# Designing a minibinder against a Rhodothermus BadM/Rrf2 regulator

The binder covers a nonpolar patch of helix and strand, bordered by arginines, on a BadM/Rrf2 family transcriptional regulator from Rhodothermus. All structures and binding effects described here are computed, and none has been measured.

Target sequence: MISLSGRQALAAMQVLAQQNHGRFVPVRRLSRMIGASPHTLARIMLRLTAAGLTDALRGPGGGVRLARPAHEITLFEILQEIDGPEVLNRCILGLGVCNEARPCPLHAIWFPCRQQLRQMLAETTLADLIHPSNNPNQPEVPCA

Starting binder, 76 residues: SQERRVEIALEILDIAHKIMGPDFTDEDVDDVFLVLRALESEKDLEKLLRIFAEGGLSKAEARFVMYNGEEIVRNN

Predicted complex (target, then binder):
């Protein structure tokens, strides 16, 4: 499903979205803010920067920042960069990638719920997370 | 390729972390991250990886290579 690194990436990007415009945050500071080791976070940030989701700057006042406005970055695209293109495309039973050609025993029940979750993540931006009226208190779309 | 560059950069970061152990400071993480981002050439990153993987580096040598990685690979 969503990995630990995927959750840490979302947390880091949320913190960056809360910073003043254009401000860089050192990786060591960002790691302390989210409770991840600096090494773990550096691995995540290498992927996000390579994907164009963050910028990096060396030297005093440097670090990482969002490369695009928070309202243009979806939760799903962050998770895809960390967990790969098959994120939220795997069988709930762990039997591999679930598809119509090889459905798992729970496919008829799980597939609609997974599609709703993928859609919600694709429609939710970092900006939605930093607005308290829209951020984690938004009603979830019922799976059942 | 972009994926290959990221894979090489991640391996270098992991090796540097293992060599330096407890002496791998938060500032070292920032410096390694930024050096790896400055090396856009897959060939330059492969040269740096070879130095870390094959060199039998001491902690002091790993720190030197980490801080001077761009100059070391571009002067060879």
């Amino acid at each position: 499903m969503i990995s630990l690194s995927g959750r840490q990436a979302l947390a880091a990007m949320q913190v960056l979205a809360q910073q003043n415009h254009g401000r860089f945050v050192p990786v060591r500071r960002l790691s302390r803010m989210i409770g991840a080791s600096p090494h773990t976070l550096a691995r995540i940030m290498l992927r996000l920067t390579a994907a164009g989701l963050t910028d990096a700057l060396r030297g005093p006042g440097g670090g990482v920042r969002l490369a695009r406005p928070a309202h243009e970055i979806t939760l799903f695209e962050i998770l895809q960069e960390i967990d790969g293109p098959e994120v939220l495309n795997r069988c709930i039973l762990g039997l591999g990638v679930c598809n119509e050609a090889r459905p798992c025993p729970l496919h008829a029940i799980w597939f609609p719920c997974r599609q709703q979750l993928r859609q919600m993540l694709a429609e939710t931006t970092l900006a939605d997370l930093i607005h308290p009226s829209n951020n984690p208190n938004q009603p979830e779309v019922p799976c059942a | 390729s972009q994926e290959r560059r990221v894979e090489i950069a991640l391996e270098i970061l992991d090796i540097a972390h293992k060599i330096m152990g407890p002496d791998f400071t938060d500032e070292d993480v920032d410096d390694v991250f930024l050096v790896l981002r400055a090396l856009e050439s897959e060939k330059d990153l492969e040269k740096l990886l070879r130095i870390f993987a094959e060199g039998g580096l001491s902690k002091a040598e790993a720190r030197f290579v980490m801080y001077n990685g761009e100059e070391i690979v571009r002067n060879n």

The patch includes target V27, A42, M45, L46, A56 and V64, with R28, R43 and R58 around it. Binder helices 1 and 2 lie across this surface, while helix 4 reaches target R58.

Each mutant is compared with the parent sequence, the best design so far, which changes only where stated. Substitutions always refer to the binder.

## The central patch and its borders

What does F33R+L34F+L36I do? Binder F33 sits among target V27, M45, L46, A56 and V64, while L34 meets target R58 and L36 meets target L46.

Prediction: The mutant ranks worse and cannot be placed reliably. A charge in the nonpolar site of F33 is the likeliest cause, though the other substitutions may contribute.

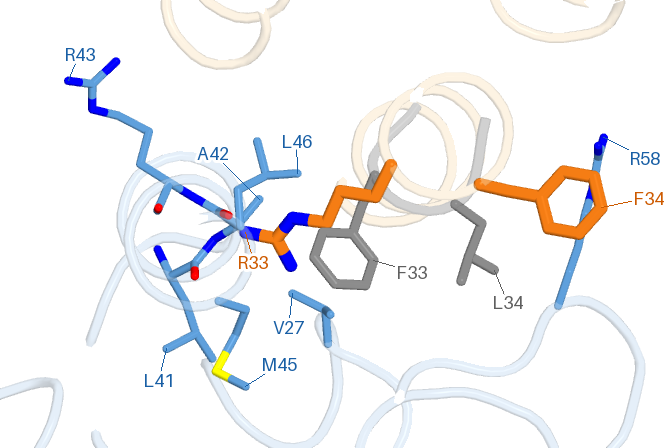
F33R and L34F overlaid on the parent pose near target V27, M45, L46 and R58, with old side chains gray, new ones orange and target residues blue. In every panel, a dashed line is a polar contact in that particular model; some don't hold up in repeat predictions, and the text doesn't count them.

How does Q2R+Y67K fare? Binder Q2 hydrogen-bonds to the backbone of target A50, and Y67 grazes target R58.

Prediction: Predicted binding is much stronger, and this becomes the parent sequence. R2 lies against target A50 and A51 and forms a salt bridge with E81, while K67 makes a backbone hydrogen bond with target R58. Binder D30 and R37 also gain contacts with target R28 and A56, respectively. Better anchoring at the borders may explain the gain, but neither substitution is isolated.

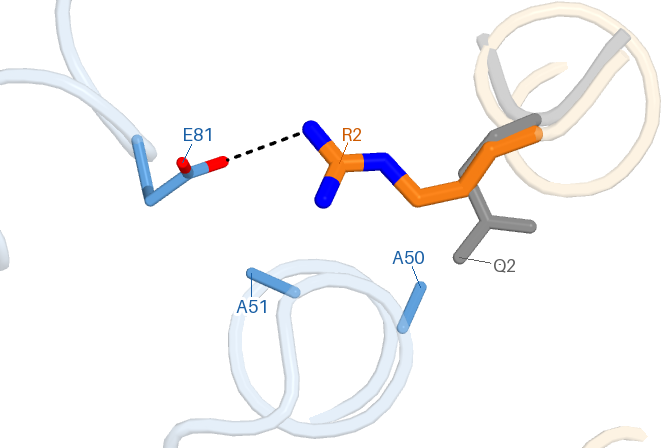
Q2R beside target A50, A51 and E81.

What follows from V29N+D30Q+K67Y? Binder V29 touches target P38, and K67 has its backbone bond with target R58. D30 hydrogen-bonds to the backbone of target V27 and R28 and pairs with the R28 charge.

Prediction: Predicted affinity falls sharply. Q30 moves to target L57 and R58, N29 only brushes target V27 and A42, and Y67 rests on target R58 without the hydrogen bond. Losing the aspartate's polar network plausibly accounts for part of the fall.

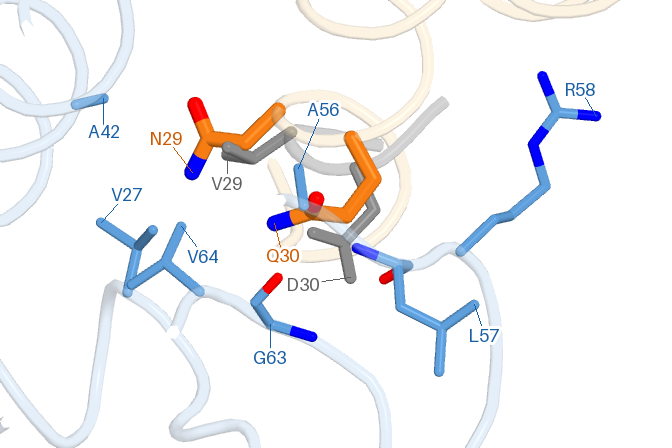
D30Q and V29N near target V27, A42, L57 and R58, with the old binder overlaid on the new pose.

## Along the target's helices

What is the effect of V6L+L13T? Binder V6 lightly contacts target R47 and A50, while L13 nestles against target H39, A42 and R43.

Prediction: The pair is predicted to be very harmful, leaving no dependable pose. Threonine is shorter, more polar and less suited to a helix than leucine, so it may cover this surface poorly.

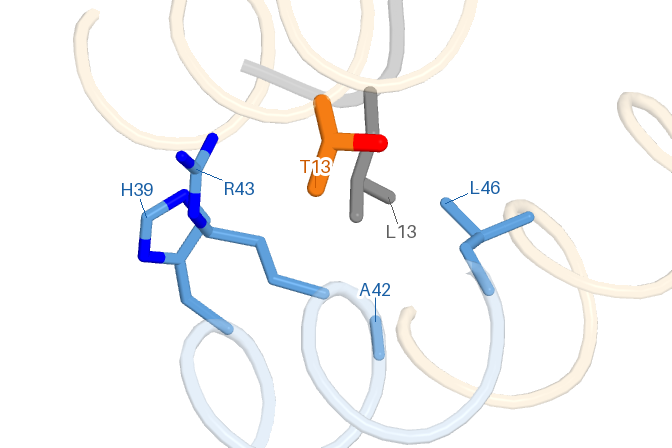
L13T beside target H39, A42, R43 and L46.

Where does V29I+V35A+R37K rank? On binder helix 2, V29 meets target P38, V35 skims target R58, and R37 lies along target T49 and A56.

Prediction: It ranks far worse, and its placement is uncertain. These substitutions are chemically mild, and the parent's contacts do not explain so large a loss.

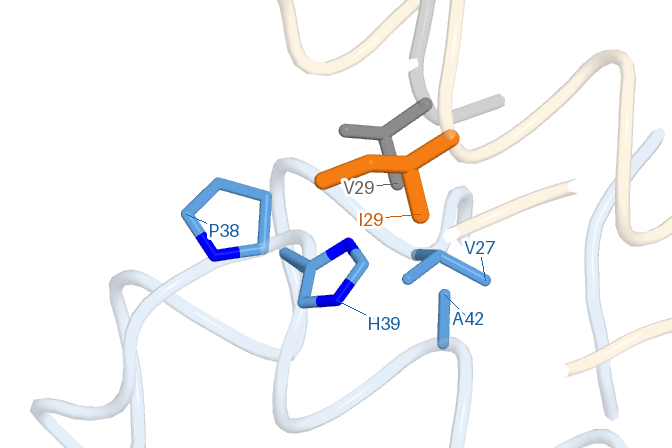
V29I overlaid on the parent pose near target V27, P38, H39 and A42.

What happens with L10D+D26L+D30F? Binder L10 rests against target R43 and L46, D26 against target R28 and P38, and D30 bonds to target V27 and R28.

Prediction: Predicted binding is far weaker, with no clear docking position. Aspartate probably suits target L46 poorly, and a phenylalanine side chain cannot supply the hydrogen bonds or charge of binder D30.

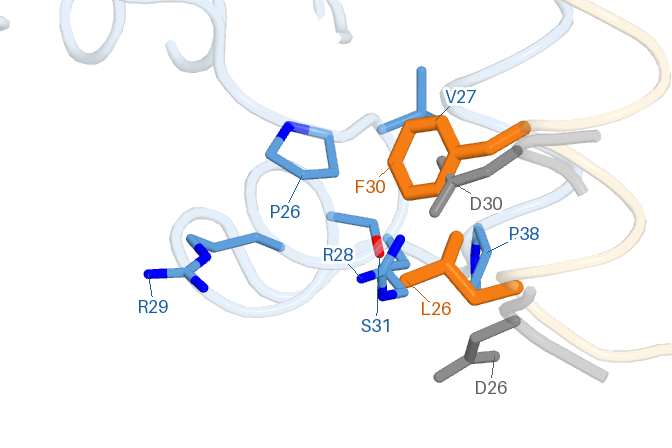
D30F and D26L on the parent pose, beside target V27, R28 and P38.

## The nonpolar surface and its flanking arginines

How does L10Y+F33D+L34R compare? Binder L10 contacts target R43 and L46, F33 fills the central patch, and L34 leans on target R58.

Prediction: It ranks far worse and yields no trustworthy pose. Burying aspartate in place of an aromatic ring is probably costly, and the new arginine could repel target R58.

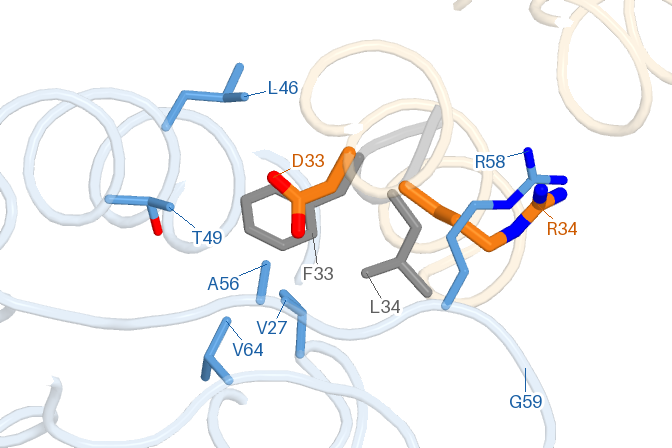
F33D and L34R on the parent pose, near target V27, L46, A56 and R58.

What about L10F+D30R+E70D? Binder L10 adjoins target R43 and L46, while D30 and E70 form salt bridges with target R28 and R58, respectively.

Prediction: The combination is predicted to diminish binding greatly, and its contacts are unresolved. D30R would put a positive charge beside target R28, while the shorter D70 might struggle to reach target R58.

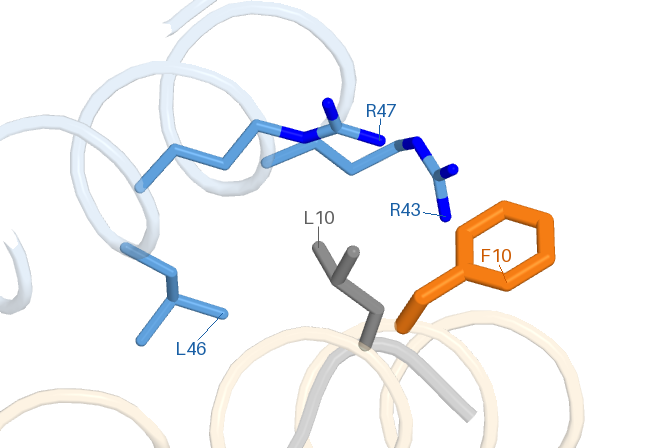
L10F overlaid on the parent pose beside target R43, L46 and R47.

What do three aromatic substitutions, L10F+D26Y+D30Y, produce? Binder L10 meets target R43 and L46, and both aspartates contact target R28.

Prediction: Predicted affinity falls steeply, and no reliable arrangement emerges. Removing two negative charges near target R28 is a plausible cause. The ring at binder position 10 may also crowd its site, but its separate effect is unknown.

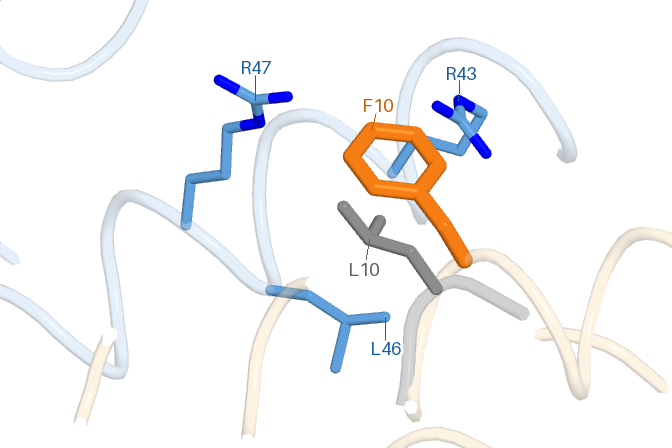
L10F from this mutant, set on the parent pose by target R43, L46 and R47.

How does the binder respond to R2Q+D26R? Its R2 touches target A50 and A51 and pairs with E81, while D26 lies by target R28 and P38.

Prediction: The mutant ranks far worse, with its pose in doubt. The starting binder docks with Q2, so suspicion falls partly on repulsion between the new R26 and target R28.

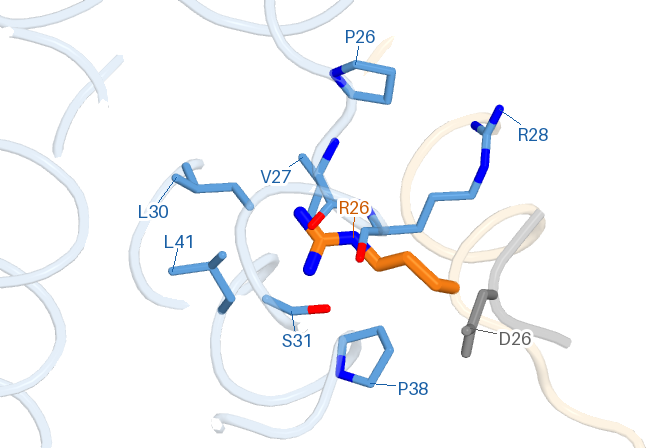
D26R on the parent pose, near target V27, R28 and P38.

What comes of A9I+L10K+L34I? Binder A9 and L10 both touch target L46, L10 also reaches target R43, and L34 contacts target R58.

Prediction: These substitutions are predicted to be very harmful, and the new contacts cannot be assigned. Lysine would bring charge next to nonpolar target L46 and positive R43, although the isoleucines could also fit badly.

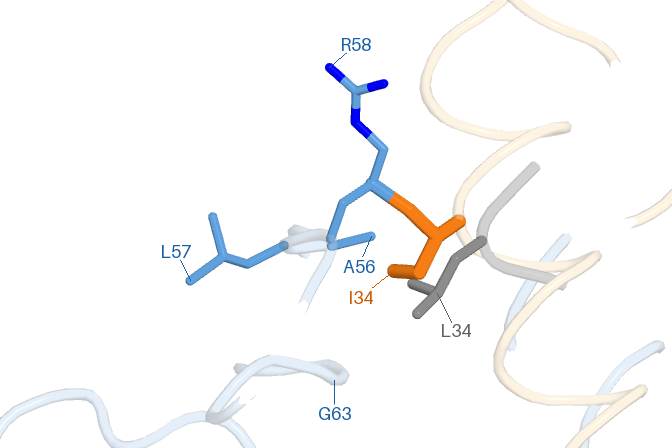
L34I beside target A56, L57, R58 and G63.

Where does D30E+F33R+E70P land? Binder D30 holds target V27 and R28, F33 occupies the central patch, and E70 pairs with target R58.

Prediction: Predicted binding is much weaker, without a credible pose. Each change has a possible cost: glutamate lengthens a closely fitted side chain, arginine charges a nonpolar site, and proline removes an acid while straining helix 4.

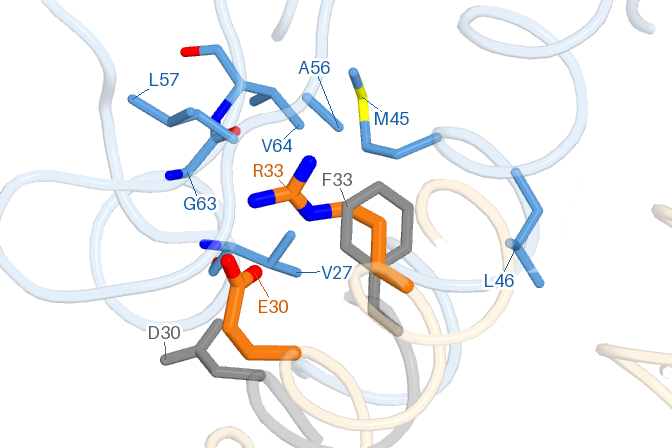
F33R and D30E on the parent pose, among target V27, M45, L46 and V64.

## Around target H39, L46 and T49

What does L13K+D30T+K67R change? Binder L13 covers target H39, A42 and R43, D30 bonds to target V27 and R28, and K67 has a backbone bond with target R58.

Prediction: It ranks far worse, and the pose shifts. K13 keeps only target A42, T30 meets target L57, and R67 sits close to the like charge of target R58. Binder D14 loses its hydrogen bond to target H39 and salt bridge with R43, suggesting that the disruption spreads beyond the substituted positions.

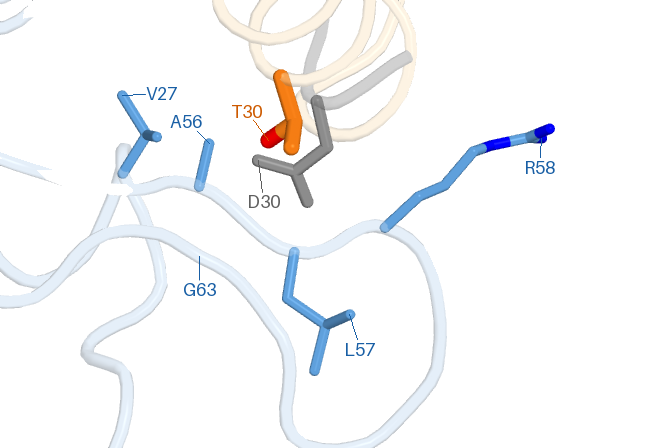
D30T near target V27, L57 and R58, with the old binder overlaid on the new pose.

How does A9R+L13M+R37I fare? Binder A9 touches target L46, L13 meets target H39, A42 and R43, and R37 spans target T49 and A56.

Prediction: This set is predicted to boost binding and gives the new parent sequence. R9 still touches target L46, M13 exchanges target R43 for L46, and I37 adds target L46 to T49 and A56. Binder F24 also reaches target H39. Fuller nonpolar coverage may be responsible, though no single substitution can take the credit.

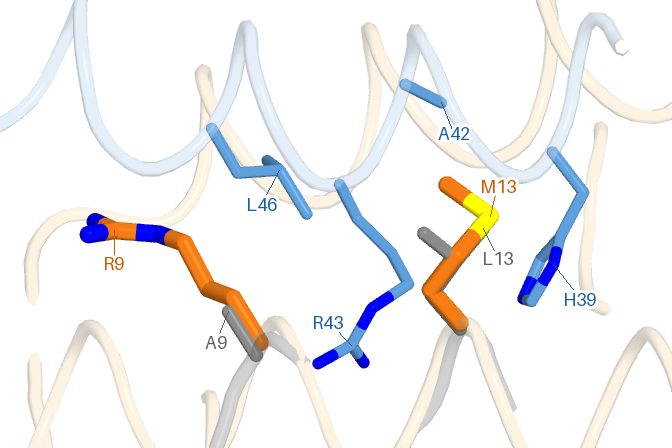
L13M and A9R beside target H39, A42, R43 and L46.

What is the effect of R9A+H17A+I37T? Binder R9 contacts target L46, H17 lies against target H39, and I37 covers target L46, T49 and A56.

Prediction: Predicted affinity rises, and the mutant takes over as the parent sequence. A9 retains target L46, A17 scarcely reaches target H39, and T37 keeps target T49 and A56. Binder L34 gains target G63 and E71 forms a salt bridge with target R58, while R2 loses a hydrogen bond to the target A50 backbone. The smaller side chains may let the binder settle differently, since their own contacts do not explain the gain.

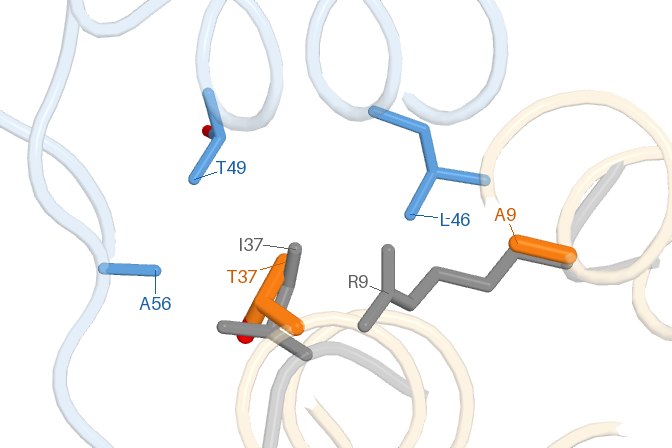
I37T and R9A beside target L46, T49 and A56.

What happens with M13L+G56N+E71D? Binder M13 meets target H39, A42 and L46, loop residue G56 has no lasting target contact, and E71 pairs with target R58.

Prediction: The changes are predicted to be harmless, ranking about level, and are not carried forward. L13 trades target L46 for R43, N56 stays uninvolved, and D71 loses the salt bridge. Either nonpolar residue apparently serves at position 13, and the E71 bridge seems dispensable.

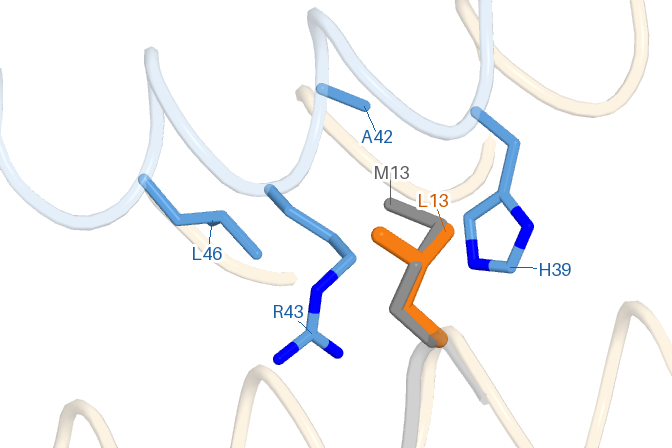
M13L beside target H39, A42, R43 and L46.

## From the polar rim to target L46

How does R2M+E27N compare? Binder R2 contacts target A50, A51 and E81, while E27 only grazes target R28.

Prediction: Predicted binding is essentially unchanged, and the parent sequence stays. M2 keeps contact with target A50 but loses A51 and the salt bridge with E81, and N27 remains marginal. That bridge therefore appears unnecessary in this background.

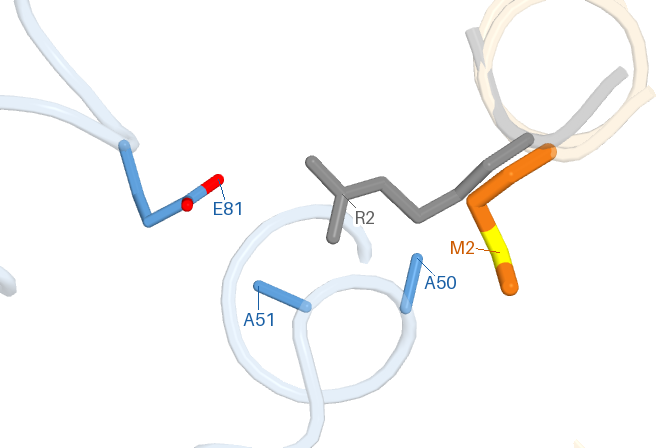
R2M beside target A50, A51 and E81.

What follows from R2K+D30N+T37V? Binder R2 pairs with target E81 beside A50 and A51, D30 bonds to target V27 and R28, and T37 touches target T49 and A56.

Prediction: The mutant ranks worse. K2 retains only target A50, V37 only target A56, and N30 only the hydrogen bond to the target V27 backbone. Binder F33, L34 and K67 also lose contacts. Since the target E81 bridge seems expendable, losing the charge at binder position 30 is a likelier cause.

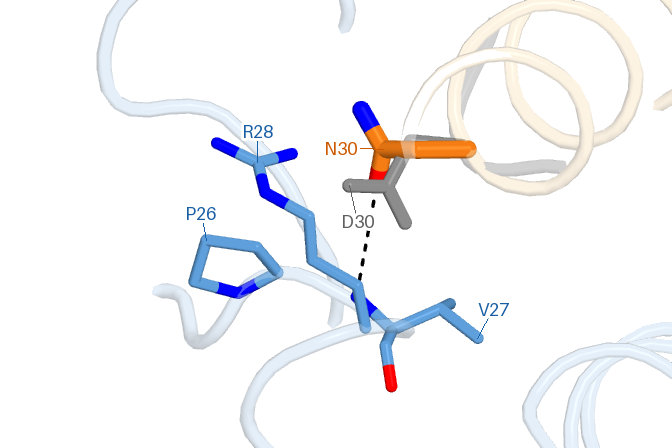
D30N beside target P26, V27 and R28.

Where does L36H+K67H rank? Binder L36 rests on target L46, and K67 makes a backbone hydrogen bond with target R58.

Prediction: It ranks far worse, although both histidines preserve those contacts. Elsewhere, binder M13, F33 and E71 lose contacts with target L46, A42 and R58, respectively, while D26 gains a salt bridge with target R32. A polar ring beside target L46 may unsettle the surrounding packing.

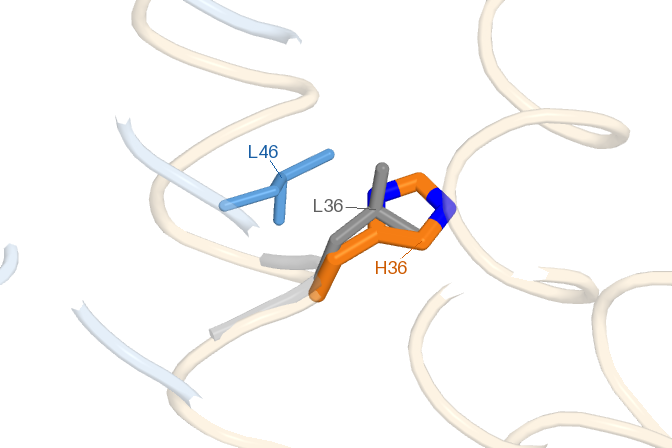
L36H beside target L46.

## The whole interface

The best design comes from the R9A+H17A+I37T mutant. It differs from the start by Q2R+L13M+H17A+R37T+Y67K, ranks far better, and has a confidently predicted interface.

Final sequence: SRERRVEIALEIMDIAAKIMGPDFTDEDVDDVFLVLTALESEKDLEKLLRIFAEGGLSKAEARFVMKNGEEIVRNN

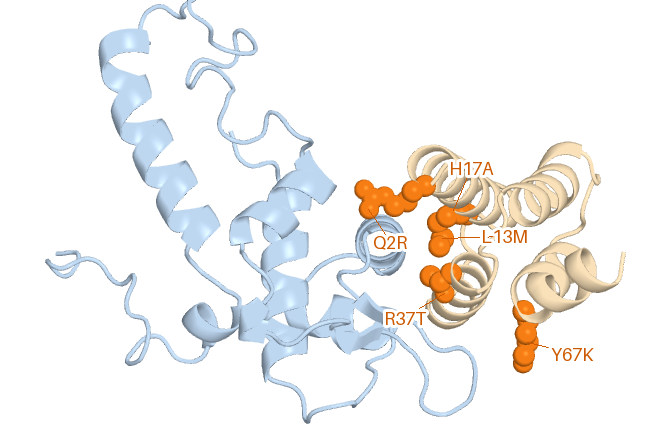
The final complex, with the target pale blue, the binder pale orange and side chains that differ from the start as orange spheres.

The predictions favor a nonpolar center. Binder F33 fills the patch around target V27, M45 and V64, while L10, L36 and methionine or leucine at position 13 cover the helix bearing target L46. Small residues suffice at binder positions 9 and 17, and threonine suits 37.

At the rim, they favor acids facing the target's arginines: binder D30 at target R28 and the adjacent backbone, D14 at target R43 and H39, and E70 at target R58, accompanied by binder L34 and K67. Position 2 accepts arginine or methionine against target A50.

The changes to avoid are charged or polar residues at binder positions 10, 13, 33 and 36, positive charges facing target R28, and replacement of D30, even by a close relative. Because every mutant combines substitutions, these preferences for individual positions remain inferences.